The target is the CRISPR-associated endoribonuclease Cas2 from Neisseriaceae.

Target sequence: MRWLIAYDIADTARLQRAYRILCNHALPLQNSVFLLAGSAEDYRQCLDELLPKLHSKQDDLRIYPLPGGGFSRSLGKDGMPEGVYLALPE

Starting minibinder sequence: GIIIVVRPTIHIGNTAINFINIVIDGKTYPAVLILTLDKDKNVIEATLVWEDDDGEIVIVKEGDGKDYIFELLSKEVVDDDTIYRFRLTKK

Co-folded model of the target and the binder:
Amino acid sequence: MRWLIAYDIADTARLQRAYRILCNHALPLQNSVFLLAGSAEDYRQCLDELLPKLHSKQDDLRIYPLPGGGFSRSLGKDGMPEGVYLALPE
Amino acid sequence: GIIIVVRPTIHIGNTAINFINIVIDGKTYPAVLILTLDKDKNVIEATLVWEDDDGEIVIVKEGDGKDYIFELLSKEVVDDDTIYRFRLTKK
């Protein structure tokens, strides 16, 4: 199973801590975005360590199961908005 | 190659997340396109991720990569929306 973890953390100290925690559980894809691959237990262990370190009102955390983001988990702002996606042959 | 057109609607901080379908060798794959944007909505970094037929995660960064070229082609503003076009080319 795979999850996309994206965040926006307002405080520099909390940001650095979240980054260190996520590096122990997941692969960094780009700034503030990680890929977690593993079991549901691996996911729970990551969240159990990460969530207590975040600020529920100031920080935004979103988690999308892959492929396609069917179930999501949000902190702060929420929602699974839909966009218009188009891939065309050249 | 293929042309990927996105109108981002999922934003977290400076990150835009786009769940899309791509076509590689005639087969459709669910994918995610992740953009880091500056304050003017220009693309600073782009990563495309999908699962191949073997169940392996493929991660492609904008640029000239090992197995793919992934290029930003344009940014266009239409009715308060920003539309990005990319080209993905398999080597």

Every structure and outcome here is a computed prediction, not a laboratory measurement.

Problem: Would V6L with H11W disrupt the binder's predicted binding?

Solution: Yes, modelled binding weakens. In the binder's first strand, Val6 packs against target Tyr85, whereas Leu6 only grazes Val84 and Tyr85. In the second strand, Trp11 keeps His11's backbone hydrogen bond to target Arg62. Looser packing may be responsible, but neither mutation is tested alone.

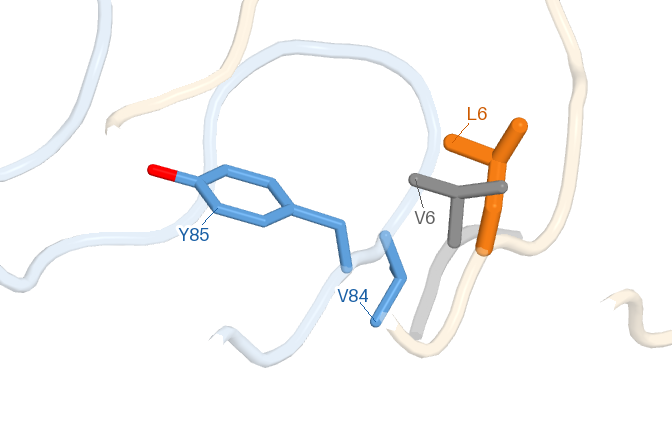
V6L beside target Val84 and Tyr85, with the old side chain gray, the new one orange and target residues blue. Here and below, any dashes link polar atoms that lie close in one sampled model; the description keeps to bonds found in a majority of the models.

Problem: Assess whether the G55D/R87D variant is likely to gain or lose affinity.

Solution: It is predicted to gain, and becomes the running best. In binder strand six, Asp55 keeps glycine's backbone hydrogen bond to target Arg2 and adds a salt bridge to it. In strand eight, Asp87 gives up arginine's salt bridge to target Glu90. The pose shifts, and binder Gly1 and Ile3 lose their hold on target Leu88 and Glu90. Pairing with Arg2 plausibly outweighs these losses.

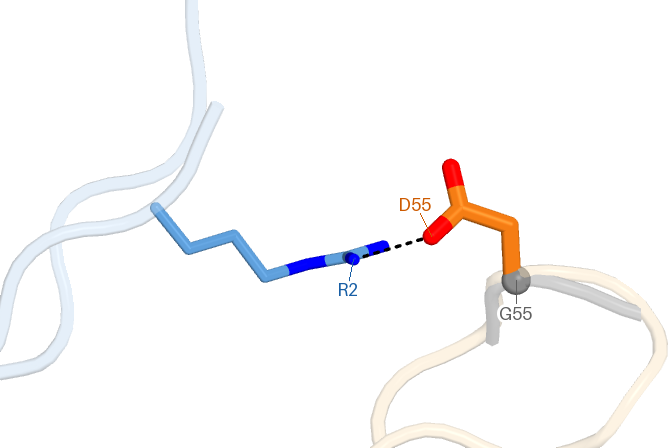
G55D with target Arg2.

Problem: Is the N21L/E45M variant expected to bind worse than the running best?

Solution: Yes, worse in the prediction. Binder Asn21, in strand three, has no stable contact, but in a shifted pose Leu21 packs against target Met80 and Leu86 and forms backbone hydrogen bonds with Tyr85 and Ala87. Met45, in strand five, rests on target Gln30 as glutamate does. The added contacts do not explain the decline.

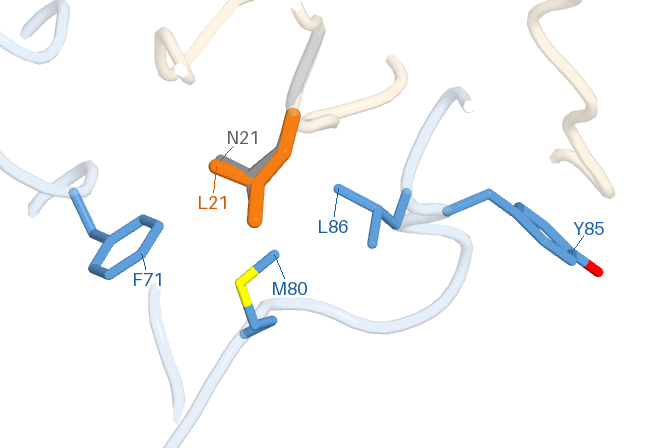
N21L near target Phe71, Met80, Tyr85 and Leu86, with the old binder overlaid on the new pose.

Problem: Is predicted binding improved by I17Y with T36L?

Solution: It appears not; modelled binding worsens sharply, and no reliable pose emerges. In the running best, strand-three Ile17 packs against target Leu4 and Tyr64, and strand-four Thr36 hydrogen-bonds to target Gln30. Tyrosine may be too bulky, and leucine's side chain cannot hydrogen-bond, but either explanation is conjecture.

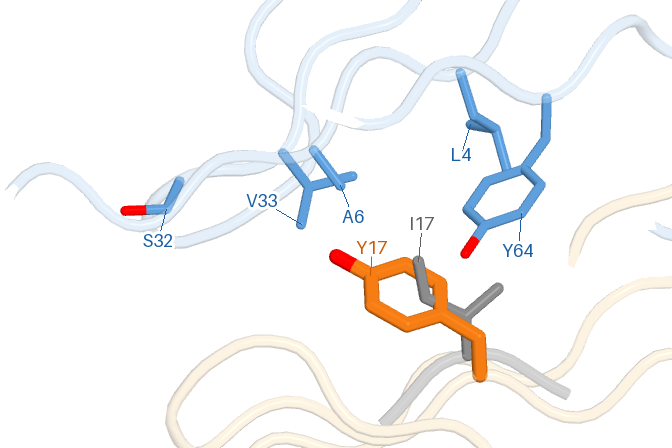
I17Y among target Leu4, Ala6, Ser32, Val33 and Tyr64.

Problem: Suppose H11F and E45W were introduced. What would happen to predicted binding?

Solution: Probably little change, so the running best stands. Binder Phe11 retains the bond to target Arg62, which uses the binder's backbone and so need not depend on histidine. Trp45 packs against target Asn31 instead of Gln30, apparently an even exchange.

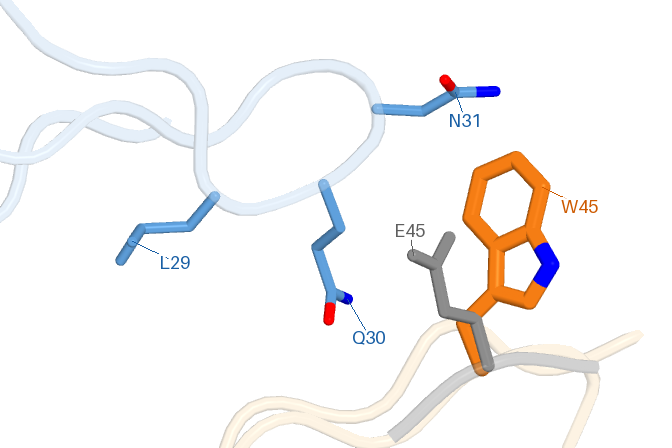
E45W beside target Leu29, Gln30 and Asn31.

Problem: Would I12D with E56D disrupt modelled binding?

Solution: Yes, predicted binding is severely disrupted. Binder Ile12, in strand two, nestles against target Ala6, Tyr7, Asp60 and Arg62. Asp12 loses that packing and brings its negative charge near target Asp8, and the pose shifts. Binder position 56 only brushes target Arg2 before and after, so lost packing and repulsion at position 12 seem the likelier cause.

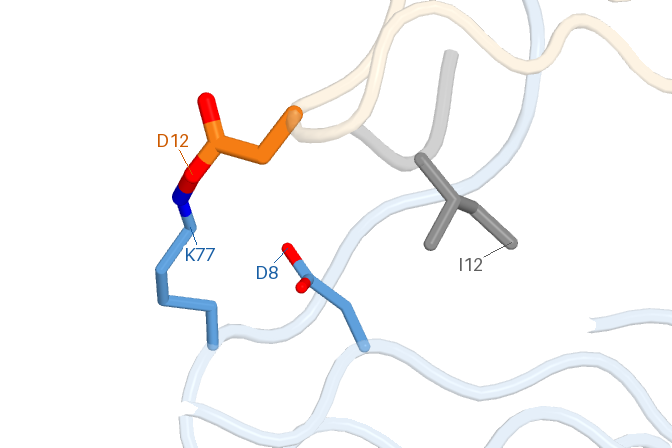
I12D with target Asp8 and Lys77, the old binder superimposed on the new pose.

Problem: Assess whether the F19Q/E51I variant is likely to gain or lose affinity.

Solution: It is predicted to lose. Binder Phe19, in strand three, lies against target Tyr64, Gly68 and Gly69, while polar Gln19 merely grazes Gly83. In strand five, Ile51 still packs against target Arg2 but cannot form glutamate's salt bridge. The pose shifts, and binder Ile17 leaves target Leu4. Gains elsewhere, including binder Val32 reaching Leu4, apparently fail to compensate.

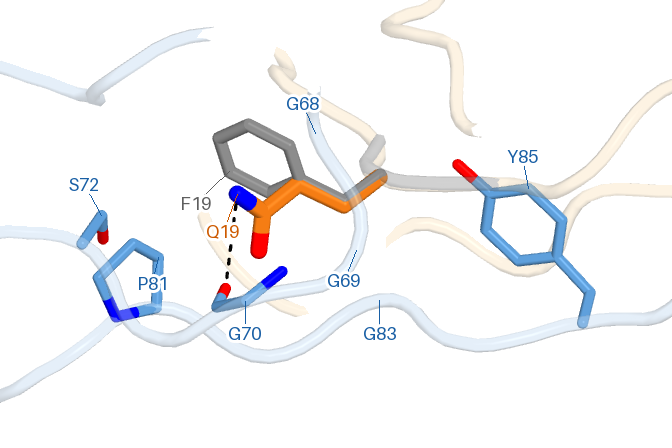
F19Q near target Gly68, Gly69, Gly83 and Tyr85, with the old binder overlaid on the new pose.

Problem: Is the H11Y/A46L variant expected to bind worse than the running best?

Solution: No, the predictions are comparable, and neither mutation is kept. Binder Tyr11 preserves the backbone bond to target Arg62, and strand-five Leu46, like alanine, hardly reaches target Gln30. Binder Thr47 adds a backbone hydrogen bond to Gln30 without evident benefit.

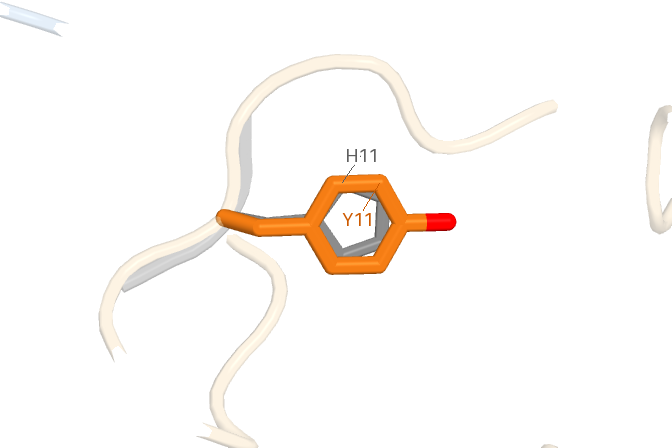
H11Y, with no target residue near enough to be drawn.

Problem: Is predicted binding improved by I12M with F19L?

Solution: It appears not; modelled binding falls steeply. Binder Met12 keeps isoleucine's contacts and adds target Leu61. Leu19, however, loses target Tyr64, Gly68 and Gly69 and only skims Tyr85. The missing aromatic ring is the more obvious suspect, though flexible methionine may also fit less well.

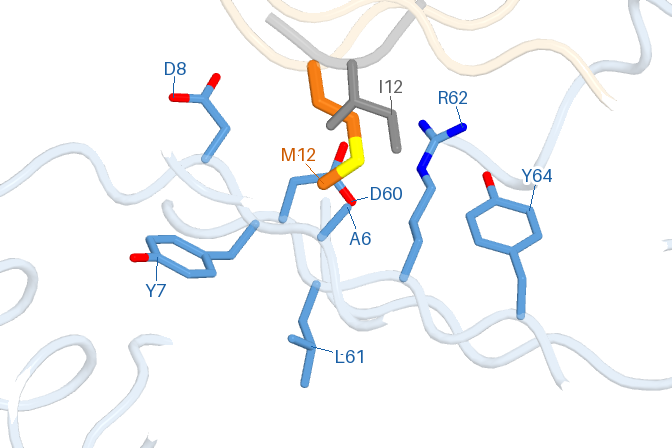
I12M among target Ala6, Tyr7, Asp60, Leu61 and Arg62.

Problem: Suppose E45M and I57L were introduced. What would happen to predicted binding?

Solution: Probably very little, and the running best stays. Although the pose shifts, binder Met45 still meets target Gln30, and strand-six Leu57 packs against target Arg2 and Leu35 just as isoleucine does. Since E45M is tolerated here, N21L looks the likelier cause of the decline in step 3.

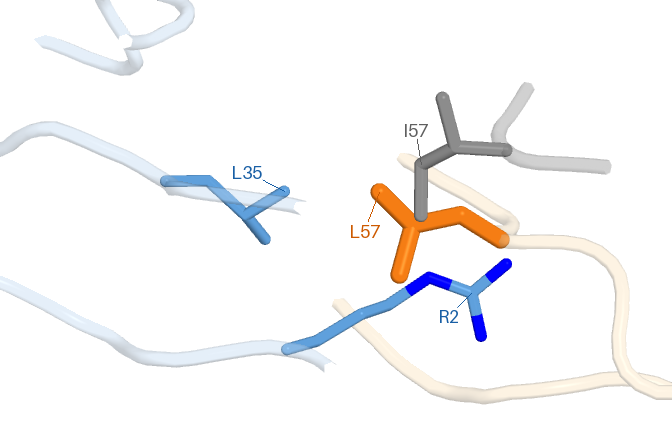
I57L with target Arg2 and Leu35.

Problem: Would F19Y with V49M disrupt modelled binding?

Solution: Yes, the predicted loss is large. Binder Tyr19 keeps target Tyr64 but trades Gly68 and Gly69 for Met80. In strand five, Val49 scarcely reaches target Leu29, whereas Met49 packs against Leu29 and Leu66. The pose shifts, and binder Ile59 loses Leu29. Either enlargement could be responsible, though every replacement of Phe19 so far forfeits the glycine loop.

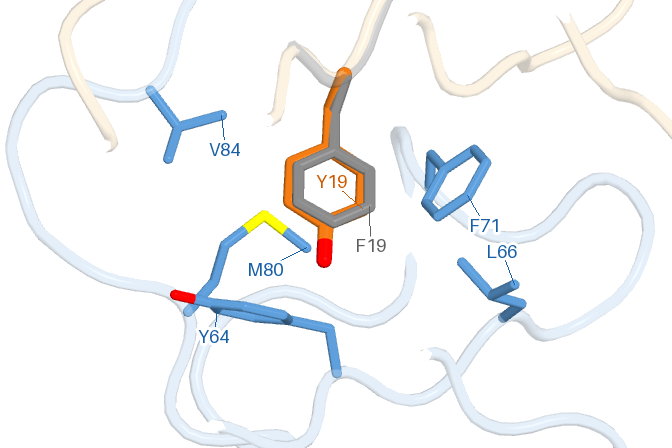
F19Y near target Tyr64, Leu66 and Met80, with the old binder superimposed on the new pose.

Problem: Assess whether the I12R/E45Q variant is likely to gain or lose affinity.

Solution: It is predicted to lose heavily. Binder Arg12 forms a salt bridge with target Asp8 and keeps Asp60, but abandons Ala6, Tyr7 and Arg62. Gln45 stays against target Gln30. In the shifted pose, binder His11 picks up target Ala6, Asp60 and Arg62, while binder Asp55 loses its salt bridge to Arg2. Complementary charge seems a poor substitute for isoleucine's fit.

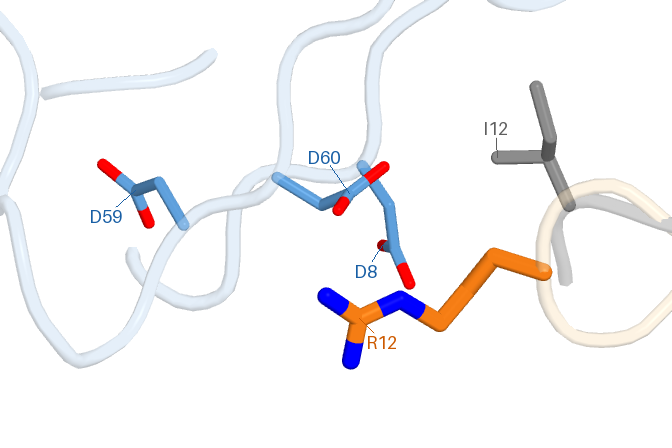
I12R with target Asp8, Asp59 and Asp60, the old binder overlaid on the new pose.

Problem: Is the T36E/I57D variant expected to bind worse than the running best?

Solution: No, it is predicted to bind better and becomes the running best. Binder Glu36 gives up threonine's hydrogen bond and only brushes target Gln30 and Asn31. Asp57 keeps the packing against target Arg2 and Leu35 and gains a salt bridge to Arg2, while binder Asp55 loses its own. Binder Val49 now packs against target Leu29. Position 57 may be a better place for the acid, but the mutations' contributions cannot be separated.

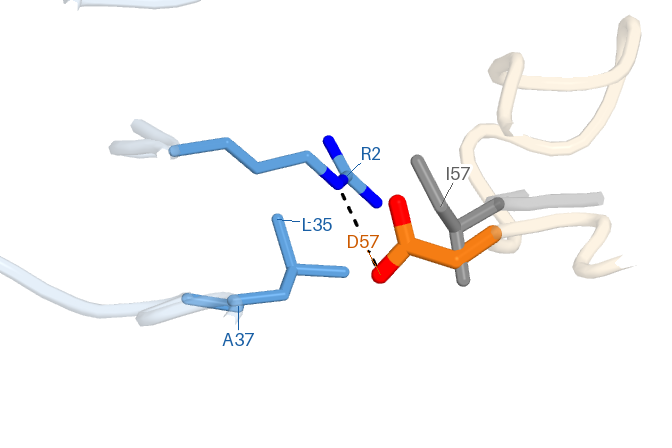
I57D beside target Arg2, Leu35 and Ala37.

Problem: Is predicted binding improved by I12F with I34S?

Solution: It appears not; modelled binding is much weaker. Binder Phe12 keeps target Ala6, Tyr7 and Arg62 but loses Asp8 and Asp60. In strand four, Ser34 replaces isoleucine's packing against target Leu4, Gln30 and Val33 with a hydrogen bond to Gln30. Binder Val32 gains target Leu66, but Ile17 loses Tyr64 and Glu45 loses Gln30. Together, the mutations probably loosen the hydrophobic center of the interface.

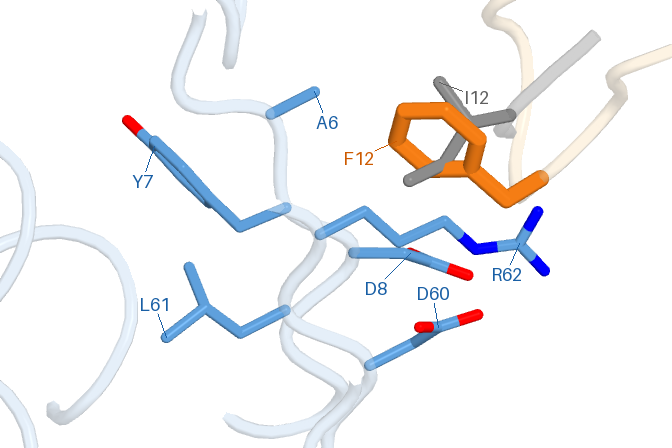
I12F among target Ala6, Tyr7, Asp8, Asp60 and Arg62.

Problem: Suppose P30L and L35F were introduced. What would happen to predicted binding?

Solution: It would probably weaken. In binder strand four, Leu30 meets target Pro67 as proline does, and Phe35, like leucine, just grazes target Gln30. Binder Asp55 loses its backbone hydrogen bond to target Arg2, but the mutated residues' own contacts offer no clear explanation.

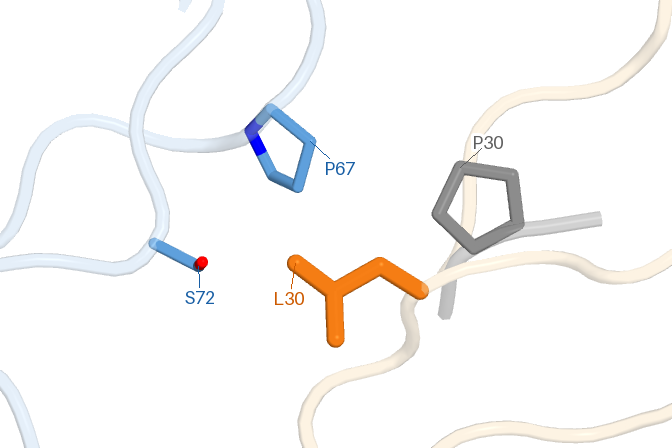
P30L beside target Pro67 and Ser72.

Problem: Would V32I with E36K disrupt modelled binding?

Solution: Yes, predicted binding declines. In binder strand four, Val32 only skims target Leu4, while Ile32 packs against Leu4 and Leu66. Lys36 remains as marginal to target Gln30 and Asn31 as glutamate. Binder Ile34 gains target Leu29, but Ile17 loses Tyr64. The extra bulk may unsettle neighboring packing, though the charge reversal could also matter.

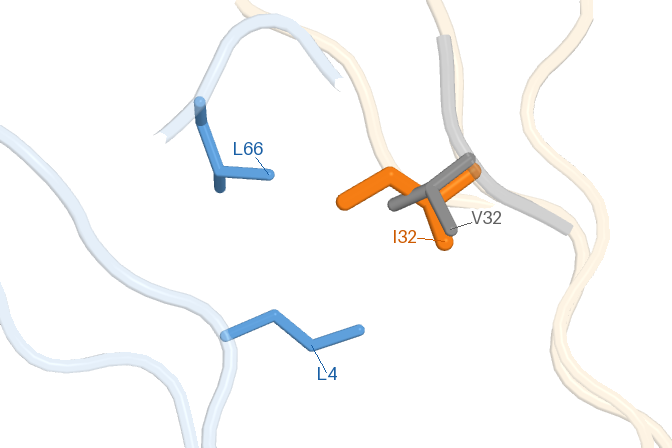
V32I with target Leu4 and Leu66.

The best design overall comes from step 13 and carries T36E, G55D, I57D and R87D. It is predicted to bind better than the start, with a confidently modelled interface.

Final sequence: GIIIVVRPTIHIGNTAINFINIVIDGKTYPAVLILELDKDKNVIEATLVWEDDDDEDVIVKEGDGKDYIFELLSKEVVDDDTIYRFDLTKK

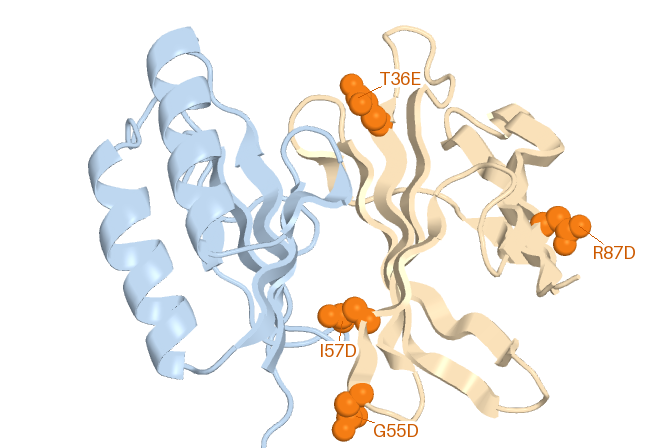
The final complex, with the target pale blue, the binder pale orange and side chains that differ from the start as orange spheres.

For this target, the predictions favor a closely fitted hydrophobic center. Binder Ile12 sits against target Ala6, Tyr7, Asp8, Asp60 and Arg62, Ile17 against Leu4 and Tyr64, Phe19 against Tyr64 and Gly68, and Ile34 against Leu4, Gln30 and Val33. Every variant altering one of these fares worse, though always alongside another mutation. Binder Val49 and Ile59 add nonpolar cover for target Leu29, and Thr47 hydrogen-bonds to Gln30.

The predictions also favor acidic side chains around target Arg2, where binder Glu51 and Asp57 form salt bridges and Asp55 contributes a backbone hydrogen bond. Binder positions 11 and 45 appear more permissive, accepting phenylalanine or tyrosine at 11 and methionine or tryptophan at 45. The changes to avoid are charge at position 12, replacement of Phe19, and polar or bulkier residues in the center, even when they bring new contacts.